# Substitutions in an antibody Fv against a thioredoxin family protein

The target is a thioredoxin family protein from Actinomycetes: MVQVLVLYFASCPNWPEAGRRVRHALDQVGHPETAVTFVPVETDAEAAALGLRGSPTITVDGEDLFPAVLPPAGLSCRIYPTTSGPAGVPDLPDLIAALRERARR

The starting Fv, numbered sequentially along each chain: VH: QVQLVQSGAEVKKPGASVKVSCKASGYTSTWIIIHWVRQAPGQGLEWMGETDDELDQTTYNEKFKGKATMTRDTSTSTAYMELSSLRSEDTAVYYCTIEGVLKAWLAYWGQGTLVTVSS VL: DIVMTQTPLSLSVTPGQPASISCRSSQSFSNPVALLFIEWYLQKPGQSPKLLIYKLSKRASGVPDRFSGSGSGTGFTLKISRVEAEDVGVYYCFQGFTQPPTFGGGTKLEIK

The two are predicted to dock like this:
């Protein structure tokens, strides 16, 4: 079973939209039964131990979905590069592409 | 104060169905996930599934797929679980639970609904 | 499914004495996120279960500090430093990380 997590720090505002987009992307790539699980991270020690590299962090089977641009672990708001500039959440097309690439493994 | 109030006990014959309700109150602005747990008489606890209305996401324990159907009515803050094709082994207390503000699994529990299936 | 095996199945404790309940998972939780999903519940006679411990070791609101949780790998422990009469009931461990979430079989605590 594929495990999809959205690790988040509650003070960063983008985790709800990240969850919605990840759900949407999973449905589009043919995984409607794969759950999106939210994981609250509350301390810097937890962030380091759990791999929260800014909020939100999206993992598939324990690996960051966007490994090429990993910020340091921490309770900060994560910035994702997108075609329309920096954003707090990956664009839906990038999520779909990343999930499809992960599924080919 | 989060409260979960479930519908009353039910007695059913084999082959029937039952729909258990769970009304949640005390939540105003939190993203909530409703879970269902069963406890057969004299036995332990068994997770059945969960609903997340924000994601339109329902996740079933594979054991209960086809037996249970979990839905929500957000306008009344009520979750439902329907059990179909009842058999005697479906006799149990069924609990609804909510993930709390502290993001603890199964933090708040309803009082339970006894469903008895007998000929 | 991950099987959570509790020992002992029951114990009788003299009030004021410590108690320890063990829970062992059938698989190791190598991902440290899994520890955030280790929990303990108490079901007092005639009541719904209530959360005691979440995130492996954090006490739920209103839970006395005589309760503590710990563990790693496959082994998890709930300790009660001094058992009181109100602690009677069935204790369940729980893992919520690996689908489906699973409870331990329960440990009945009684007063001698």
């Amino acid at each position: 079973m594929v495990q999809v997590l959205v690790l988040y720090f509650a003070s960063c505002p983008n985790w709800p939209e990240a969850g919605r987009r990840v759900r949407h992307a999973l449905d589009q790539v043919g995984h409607p039964e794969t759950a999106v699980t939210f994981v609250p991270v509350e301390t810097d020690a937890e962030a380091a131990a759990l791999g929260l590299r800014g909020s939100p962090t999206i993992t598939v089977d324990g690996e960051d979905l966007f490994p090429a641009v990993l910020p340091p672990a921490g309770l900060s708001c994560r910035i994702y590069p997108t075609t329309s500039g920096p954003a707090g959440v990956p664009d839906l097309p990038d999520l779909i592409a990343a999930l499809r690439e992960r599924a080919r493994r | 104060q989060v409260q979960l109030v479930q519908s009353g006990a039910e007695v059913k014959k084999p082959g029937a169905s039952v729909k258990v309700s769970c009304k949640a109150s005390g939540y105003t602005s939190t993203w909530i996930i409703i879970h269902w747990v069963r406890q057969a008489p004299g036995q332990g606890l068994e997770w059945m599934g969960e609903t997340d209305d924000e994601l339109d996401q329902t996740t079933y324990n594979e054991k209960f797929k086809g037996k249970a159907t979990m839905t929500r009515d957000t306008s009344t803050s009520t979750a439902y679980m329907e059990l179909s094709s009842l058999r005697s082994e479906d006799t149990a207390v069924y609990y609804c639970t909510i993930e709390g503000v502290l993001k603890a699994w199964l933090a708040y529990w309803g009082q339970g609904t006894l469903v008895t299936v007998s000929s | 499914d991950i099987v959570m095996t509790q020992t002992p199945l029951s114990l009788s404790v003299t009030p004021g004495q410590p108690a320890s309940i063990s829970c062992r998972s059938s698989q190791s939780f190598s991902n440290p996120v899994a520890l955030l999903f280790i929990e303990w519940y108490l079901q007092k006679p005639g009541q719904s279960p209530k959360l005691l411990i979440y995130k492996l070791s954090k006490r739920a609101s209103g839970v006395p500090d005589r309760f503590s949780g710990s563990g790693s790998g496959t082994g998890f422990t709930l300790k009660i430093s001094r058992v009181e009469a109100e602690d009677v009931g069935v204790y369940y461990c729980f893992q919520g990380f690996t689908q489906p979430p699973t409870f331990g079989g329960g440990t009945k605590l009684e007063i001698k």

None of these antibodies has been made or assayed; all structures and binding effects are predictions.

## Round 1: heavy-chain Gln57Phe and Lys103Asp

Predicted affinity is far lower, and no reliable pose emerges. In CDR-H2, Gln57 hydrogen-bonds to target Arg23 and the Val36 backbone, which a phenyl ring cannot do. Lys103 in CDR-H3 has no steady partner, but its charge reversal may also contribute.

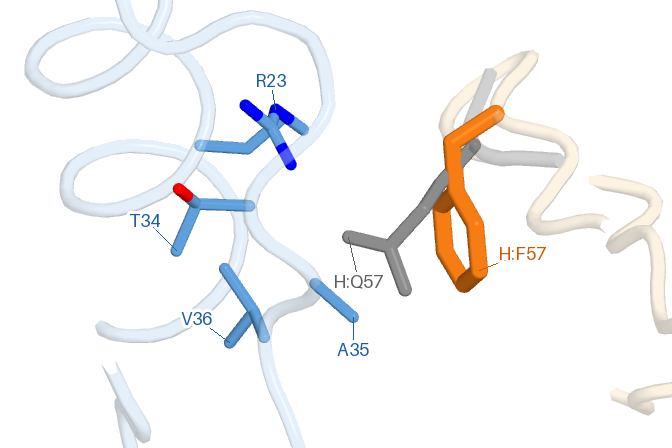
Heavy-chain Gln57Phe overlaid on the earlier pose near target Arg23 and Val36, with the old side chain gray, the new orange and the target blue. Dashes in these pictures mark polar contacts in a single prediction; the text counts only contacts that most of the models share.

## Round 2: heavy-chain Asp52Tyr and light-chain Leu36Phe

The variant ranks about level with the template, the best design so far. In CDR-H2, Tyr52 rests against target Phe38, which aspartate only grazes. In CDR-L1, Phe36 keeps leucine's contact with target Leu50 and adds Glu46. The extra packing brings no net benefit, and neither substitution is kept.

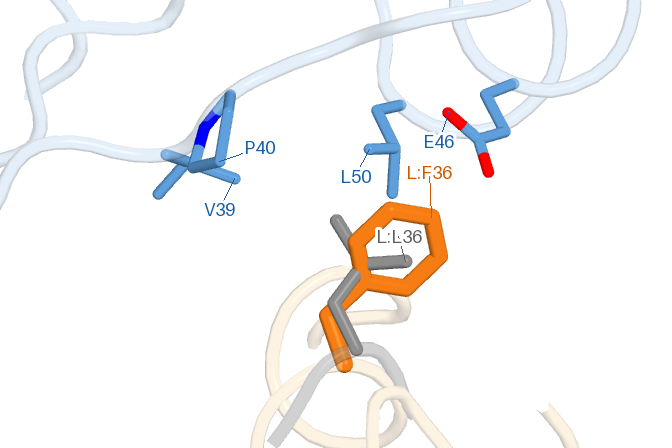
Light-chain Leu36Phe beside target Glu46 and Leu50.

## Round 3: heavy-chain Leu55Val

This single substitution is predicted to weaken binding greatly. Leu55 in CDR-H2 lies against target Gly19, Arg20 and Arg23 on a helix, and also meets Val36 and Phe38. With valine, the complex cannot be placed confidently. The shorter, β-branched side chain probably cannot reach into the space beside the glycine.

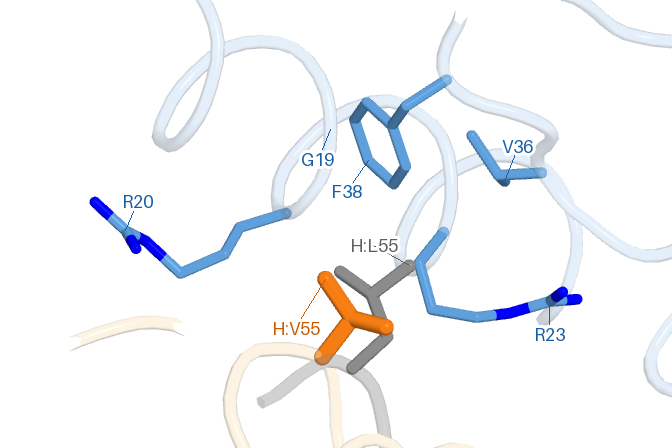
Heavy-chain Leu55Val among target Gly19, Arg20, Arg23, Val36 and Phe38.

## Round 4: heavy-chain Glu54Leu and light-chain Leu36Met

Predicted affinity hardly moves, so the template stays. Heavy-chain position 54 trades a salt bridge with target Arg20 for packing against Pro16, Arg20 and Phe38, while heavy-chain Trp31 loses target Pro16. Light-chain Met36 covers target Leu50 as leucine does. Gains and losses may cancel.

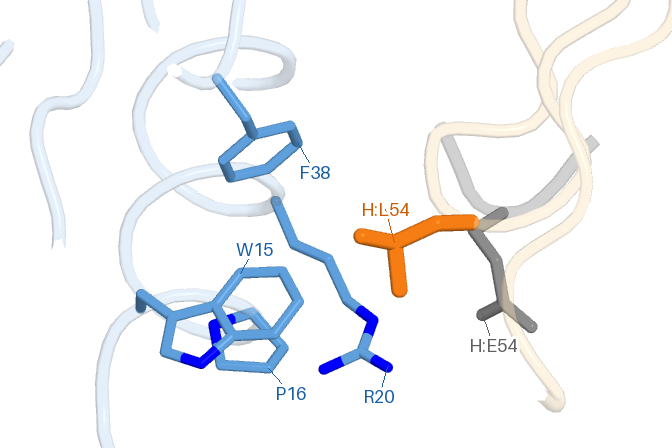
Heavy-chain Glu54Leu near target Pro16, Arg20 and Phe38.

## Round 5: heavy-chain Leu102Arg and light-chain Leu36Phe

The pair is predicted to improve binding and enters the template. In CDR-H3, Arg102 forms a salt bridge with target Glu42, whose charge leucine cannot complement. Light-chain Phe36 again spans target Glu46 and Leu50. Either new contact could contribute.

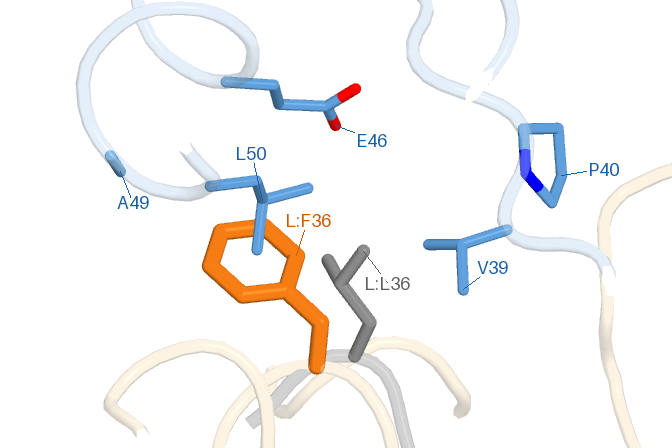
Light-chain Leu36Phe with target Glu46, Ala49 and Leu50.

## Round 6: heavy-chain Gly100Asp and light-chain Phe36Pro

This design ranks far lower, with no dependable pose. Proline removes the aromatic ring lying on target Glu46 and Leu50 and constrains CDR-L1. Heavy-chain Gly100 makes no steady contact, but a charged side chain there could distort CDR-H3.

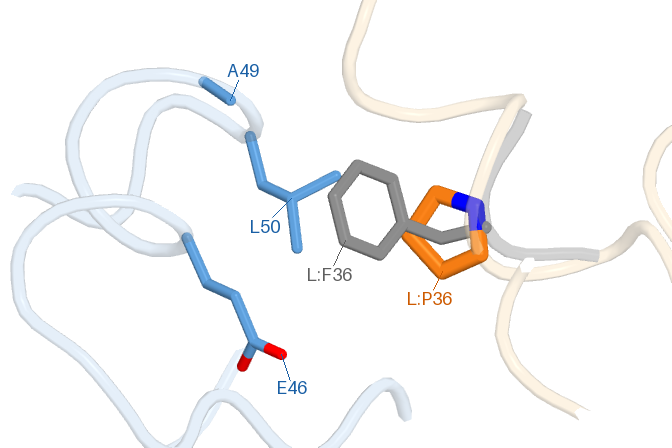
Light-chain Phe36Pro overlaid on the earlier pose, by target Glu46 and Leu50.

## Round 7: light-chain Asn31Asp and Lys55Met

The variant is predicted to bind far worse, and its placement is uncertain. Lys55 in CDR-L2 forms a salt bridge with target Glu42 and a hydrogen bond to the Pro40 backbone; methionine can supply neither. Light-chain Asn31 only brushes the target. Both substitutions make the antibody more negative, which may suit this acidic patch poorly.

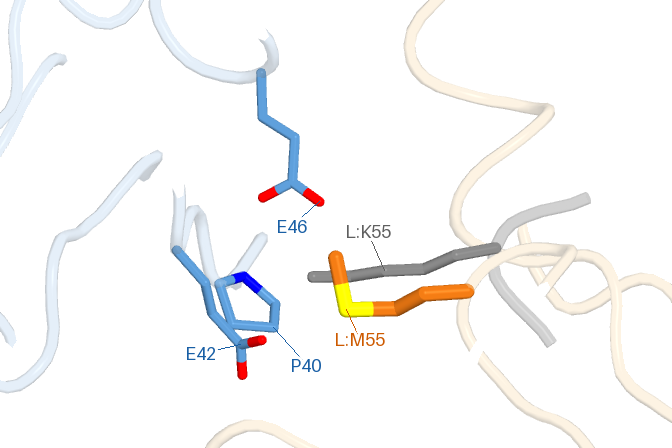
Light-chain Lys55Met facing target Pro40, Glu42 and Glu46.

## Round 8: heavy-chain Asp52Phe

Predicted affinity is higher, and the substitution is carried forward. The new ring packs against target Phe38, plausibly a better partner for it than a carboxylate. Tyrosine gives no such gain in round 2, perhaps because of its hydroxyl or the different background.

Other contacts shift too. Heavy-chain Val101 gains packing with target Phe38 and a backbone hydrogen bond to Tyr8, and heavy-chain Lys65 pairs with target Glu33. Heavy-chain Glu54 and Arg102 lose their salt bridges, and heavy-chain Lys103 leaves target Pro40.

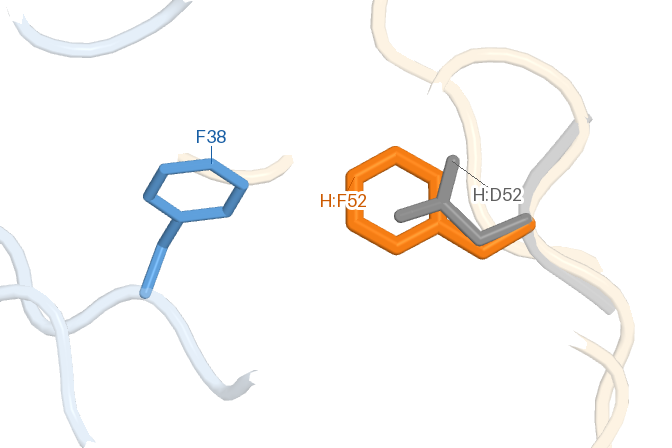
Heavy-chain Asp52Phe beside target Phe38.

## Round 9: heavy-chain Arg102Leu and light-chain Phe36Leu

Undoing round 5 leaves predicted binding about the same, and the template stands. Heavy-chain Arg102, already without its salt bridge, gives way to a leucine that meets target Tyr8 and Trp15. Light-chain Leu36 keeps target Leu50 but loses Glu46. Elsewhere, added light-chain packing may offset lost salt bridges.

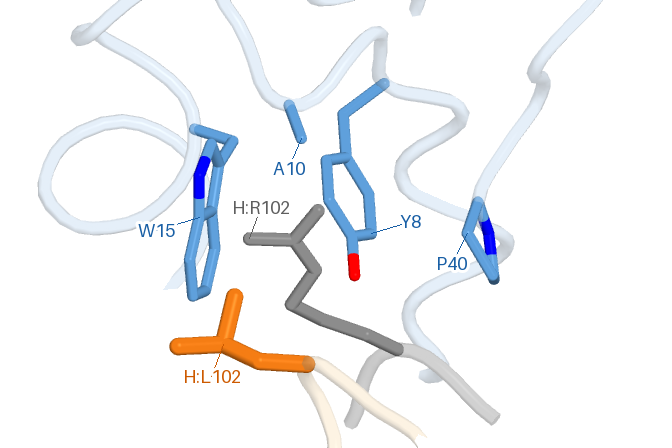
Heavy-chain Arg102Leu near target Tyr8, Trp15 and Pro40.

## Round 10: heavy-chain Asp53Pro and Thr58Ile

This variant ranks higher and becomes the template. Neither CDR-H2 position touches the target steadily, before or after. Light-chain Lys55 regains its hydrogen bond to target Pro40, while heavy-chain Lys65 loses its salt bridge. The contacts do not clearly explain the gain; proline may steady the loop.

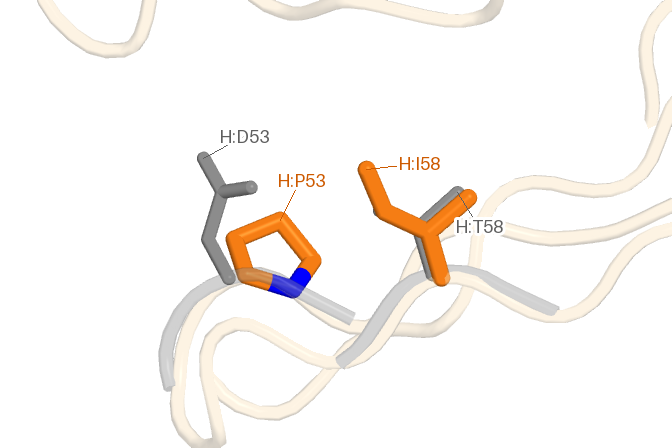
Heavy-chain Asp53Pro and Thr58Ile, with no target residue near enough to draw.

## Round 11: heavy-chain Phe52Lys and light-chain Phe36Tyr

Together these are predicted to impair binding severely. Both positions keep their partners, although heavy-chain Trp31 loses target Arg20, so contacts alone say little. The cost may lie in burying a charge against target Phe38, or a hydroxyl near Leu50.

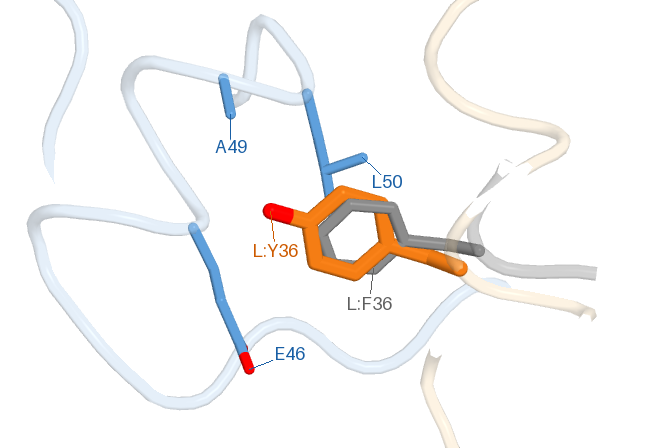
Light-chain Phe36Tyr beside target Glu46, Ala49 and Leu50.

## Round 12: heavy-chain Glu99Lys and Ala104Gly

The ranking is essentially unchanged, and the pair is not adopted. Neither CDR-H3 position engages the target steadily in either form, which may explain why even a charge reversal is tolerated. Light-chain Lys55 loses its hydrogen bond to target Pro40 without evident penalty.

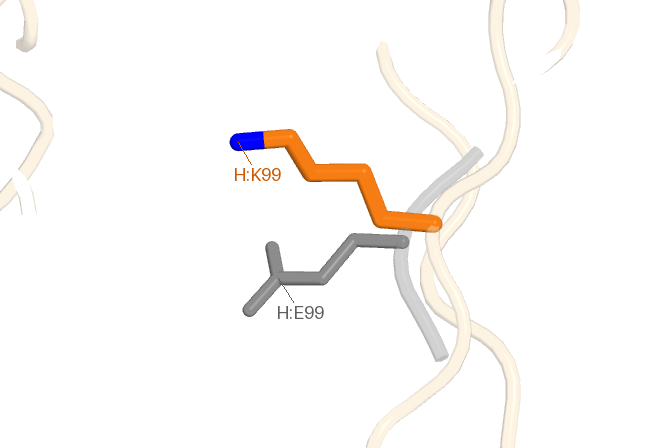
Heavy-chain Glu99Lys, with no target residue close enough to show.

## Round 13: heavy-chain Trp31Asp and Phe52Pro

Predicted affinity is much lower, and the pose is unresolved. Trp31 in CDR-H1 spreads across target Trp15, Pro16, Arg20 and Phe38, sharing the last with heavy-chain Phe52. Removing both aromatic side chains probably strips this largely nonpolar patch of its cover.

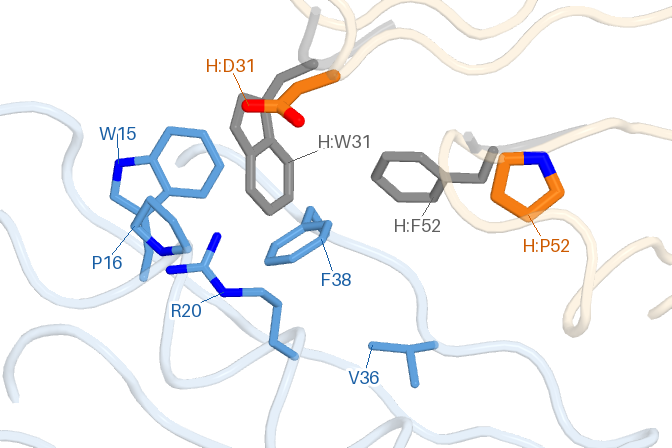
Heavy-chain Trp31Asp and Phe52Pro overlaid on the earlier pose, near target Trp15, Pro16 and Phe38.

## Round 14: heavy-chain Phe52Asp

With aspartate restored, the antibody is predicted to bind far worse. Contact with target Phe38 dwindles to a graze, heavy-chain Val101 loses that ring too, and heavy-chain Trp31 loses target Arg20. This isolated reversal suggests that phenylalanine also holds its neighbors in place.

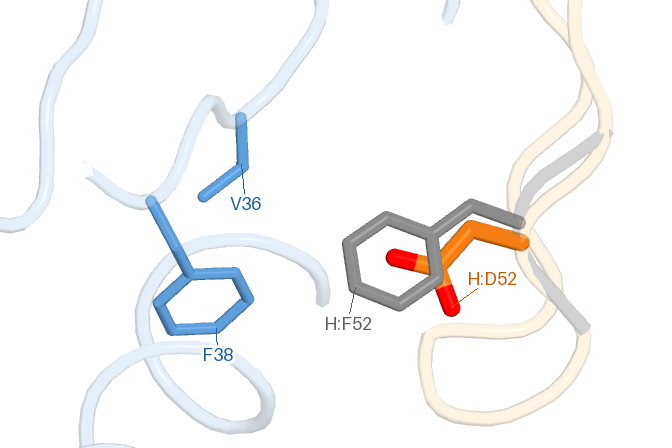
Heavy-chain Phe52Asp near target Val36 and Phe38.

## Round 15: heavy-chain Leu55Thr and light-chain Phe36Asn

The combination ranks far lower and yields no trustworthy pose. Smaller polar side chains replace the leucine over target Gly19 and the ring over target Leu50, presumably loosening the packing on both helices. Threonine shares the short, branched shape of valine in round 3.

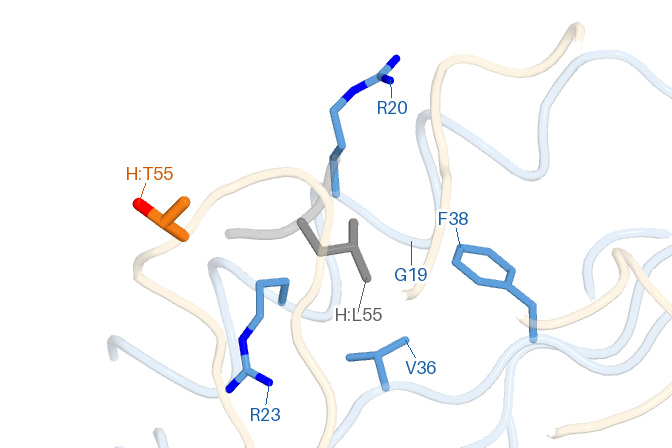
Heavy-chain Leu55Thr overlaid on the earlier pose, by target Gly19, Arg20 and Arg23.

## Round 16: heavy-chain Glu54Pro and light-chain Phe97Pro

The two prolines are predicted to weaken binding sharply. Phe97 in CDR-L3 packs against target Gln3 and hydrogen-bonds to it through its own backbone; proline, which lacks an amide hydrogen, keeps only glancing contacts. Heavy-chain Glu54 merely skims target Arg20, but proline there could reshape CDR-H2. Heavy-chain Thr59 gains target Ala35, while heavy-chain Trp31 loses target Arg20.

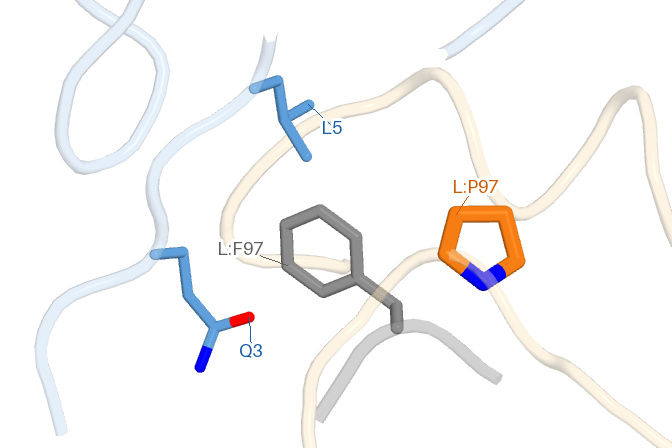
Light-chain Phe97Pro beside target Gln3 and Leu5.

## Round 17: heavy-chain Phe52Val and Glu54Asp

Predicted affinity is far lower. Heavy-chain Asp54 forms a salt bridge with target Arg20, but heavy-chain positions 52 and 101 both lose target Phe38. Nonpolar character without reach seems insufficient, and the new ion pair does not compensate.

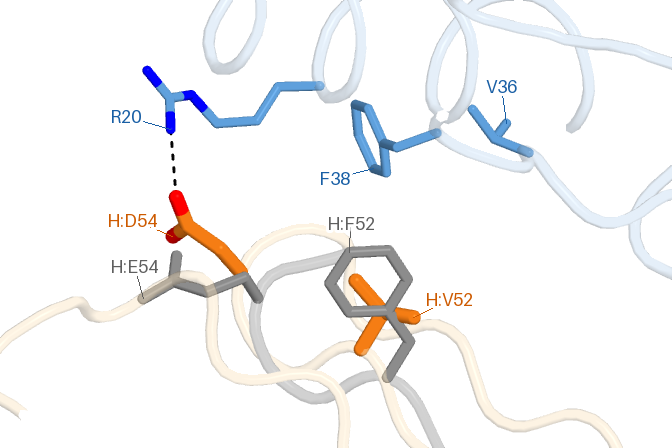
Heavy-chain Phe52Val and Glu54Asp with target Arg20, Val36 and Phe38.

## Round 18: light-chain Val33Ile

The variant is predicted to bind about equally well, so valine stays. In CDR-L1, isoleucine retains target Leu5 and Leu50 and adds Leu7 and Val39. This hydrophobic patch apparently accepts the extra carbon without rewarding it.

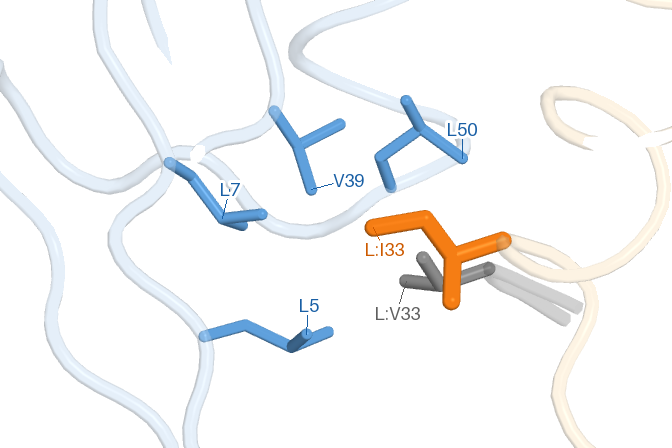
Light-chain Val33Ile among target Leu5, Leu7, Val39 and Leu50.

## The final template and what the target favors

The best design, from round 10, ranks far higher than the start. It carries heavy-chain Asp52Phe, Asp53Pro, Thr58Ile and Leu102Arg with light-chain Leu36Phe, and its interface is confidently predicted.

Final Fv: VH: QVQLVQSGAEVKKPGASVKVSCKASGYTSTWIIIHWVRQAPGQGLEWMGETFPELDQITYNEKFKGKATMTRDTSTSTAYMELSSLRSEDTAVYYCTIEGVRKAWLAYWGQGTLVTVSS VL: DIVMTQTPLSLSVTPGQPASISCRSSQSFSNPVALFFIEWYLQKPGQSPKLLIYKLSKRASGVPDRFSGSGSGTGFTLKISRVEAEDVGVYYCFQGFTQPPTFGGGTKLEIK

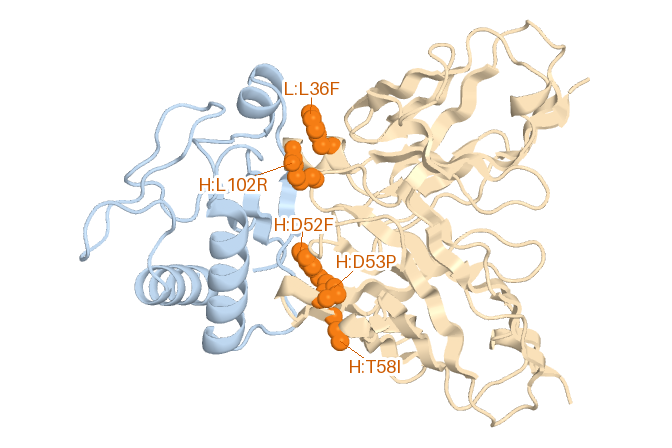
The final complex, target pale blue and antibody pale orange, with side chains that differ from the start as orange spheres.

The predictions favor nonpolar cover for target Phe38 and the adjacent helix. Single substitutions support phenylalanine at heavy-chain position 52 and leucine at 55. Paired substitutions suggest keeping the broad ring of heavy-chain Trp31 and the hydrogen-bonding amide of heavy-chain Gln57, with heavy-chain Pro53 and Ile58 jointly helping indirectly. Heavy-chain Val101 adds packing and a backbone hydrogen bond to target Tyr8.

On the light chain, also on paired evidence, they favor a positive Lys55 facing target Glu42 and Glu46, and Phe97 against target Gln3. Target Leu50 accepts several hydrophobic partners at light-chain positions 33 and 36. Designs that put shorter side chains, new charges or prolines at the main packing positions rank far lower, and added contacts alone do not assure higher predicted affinity.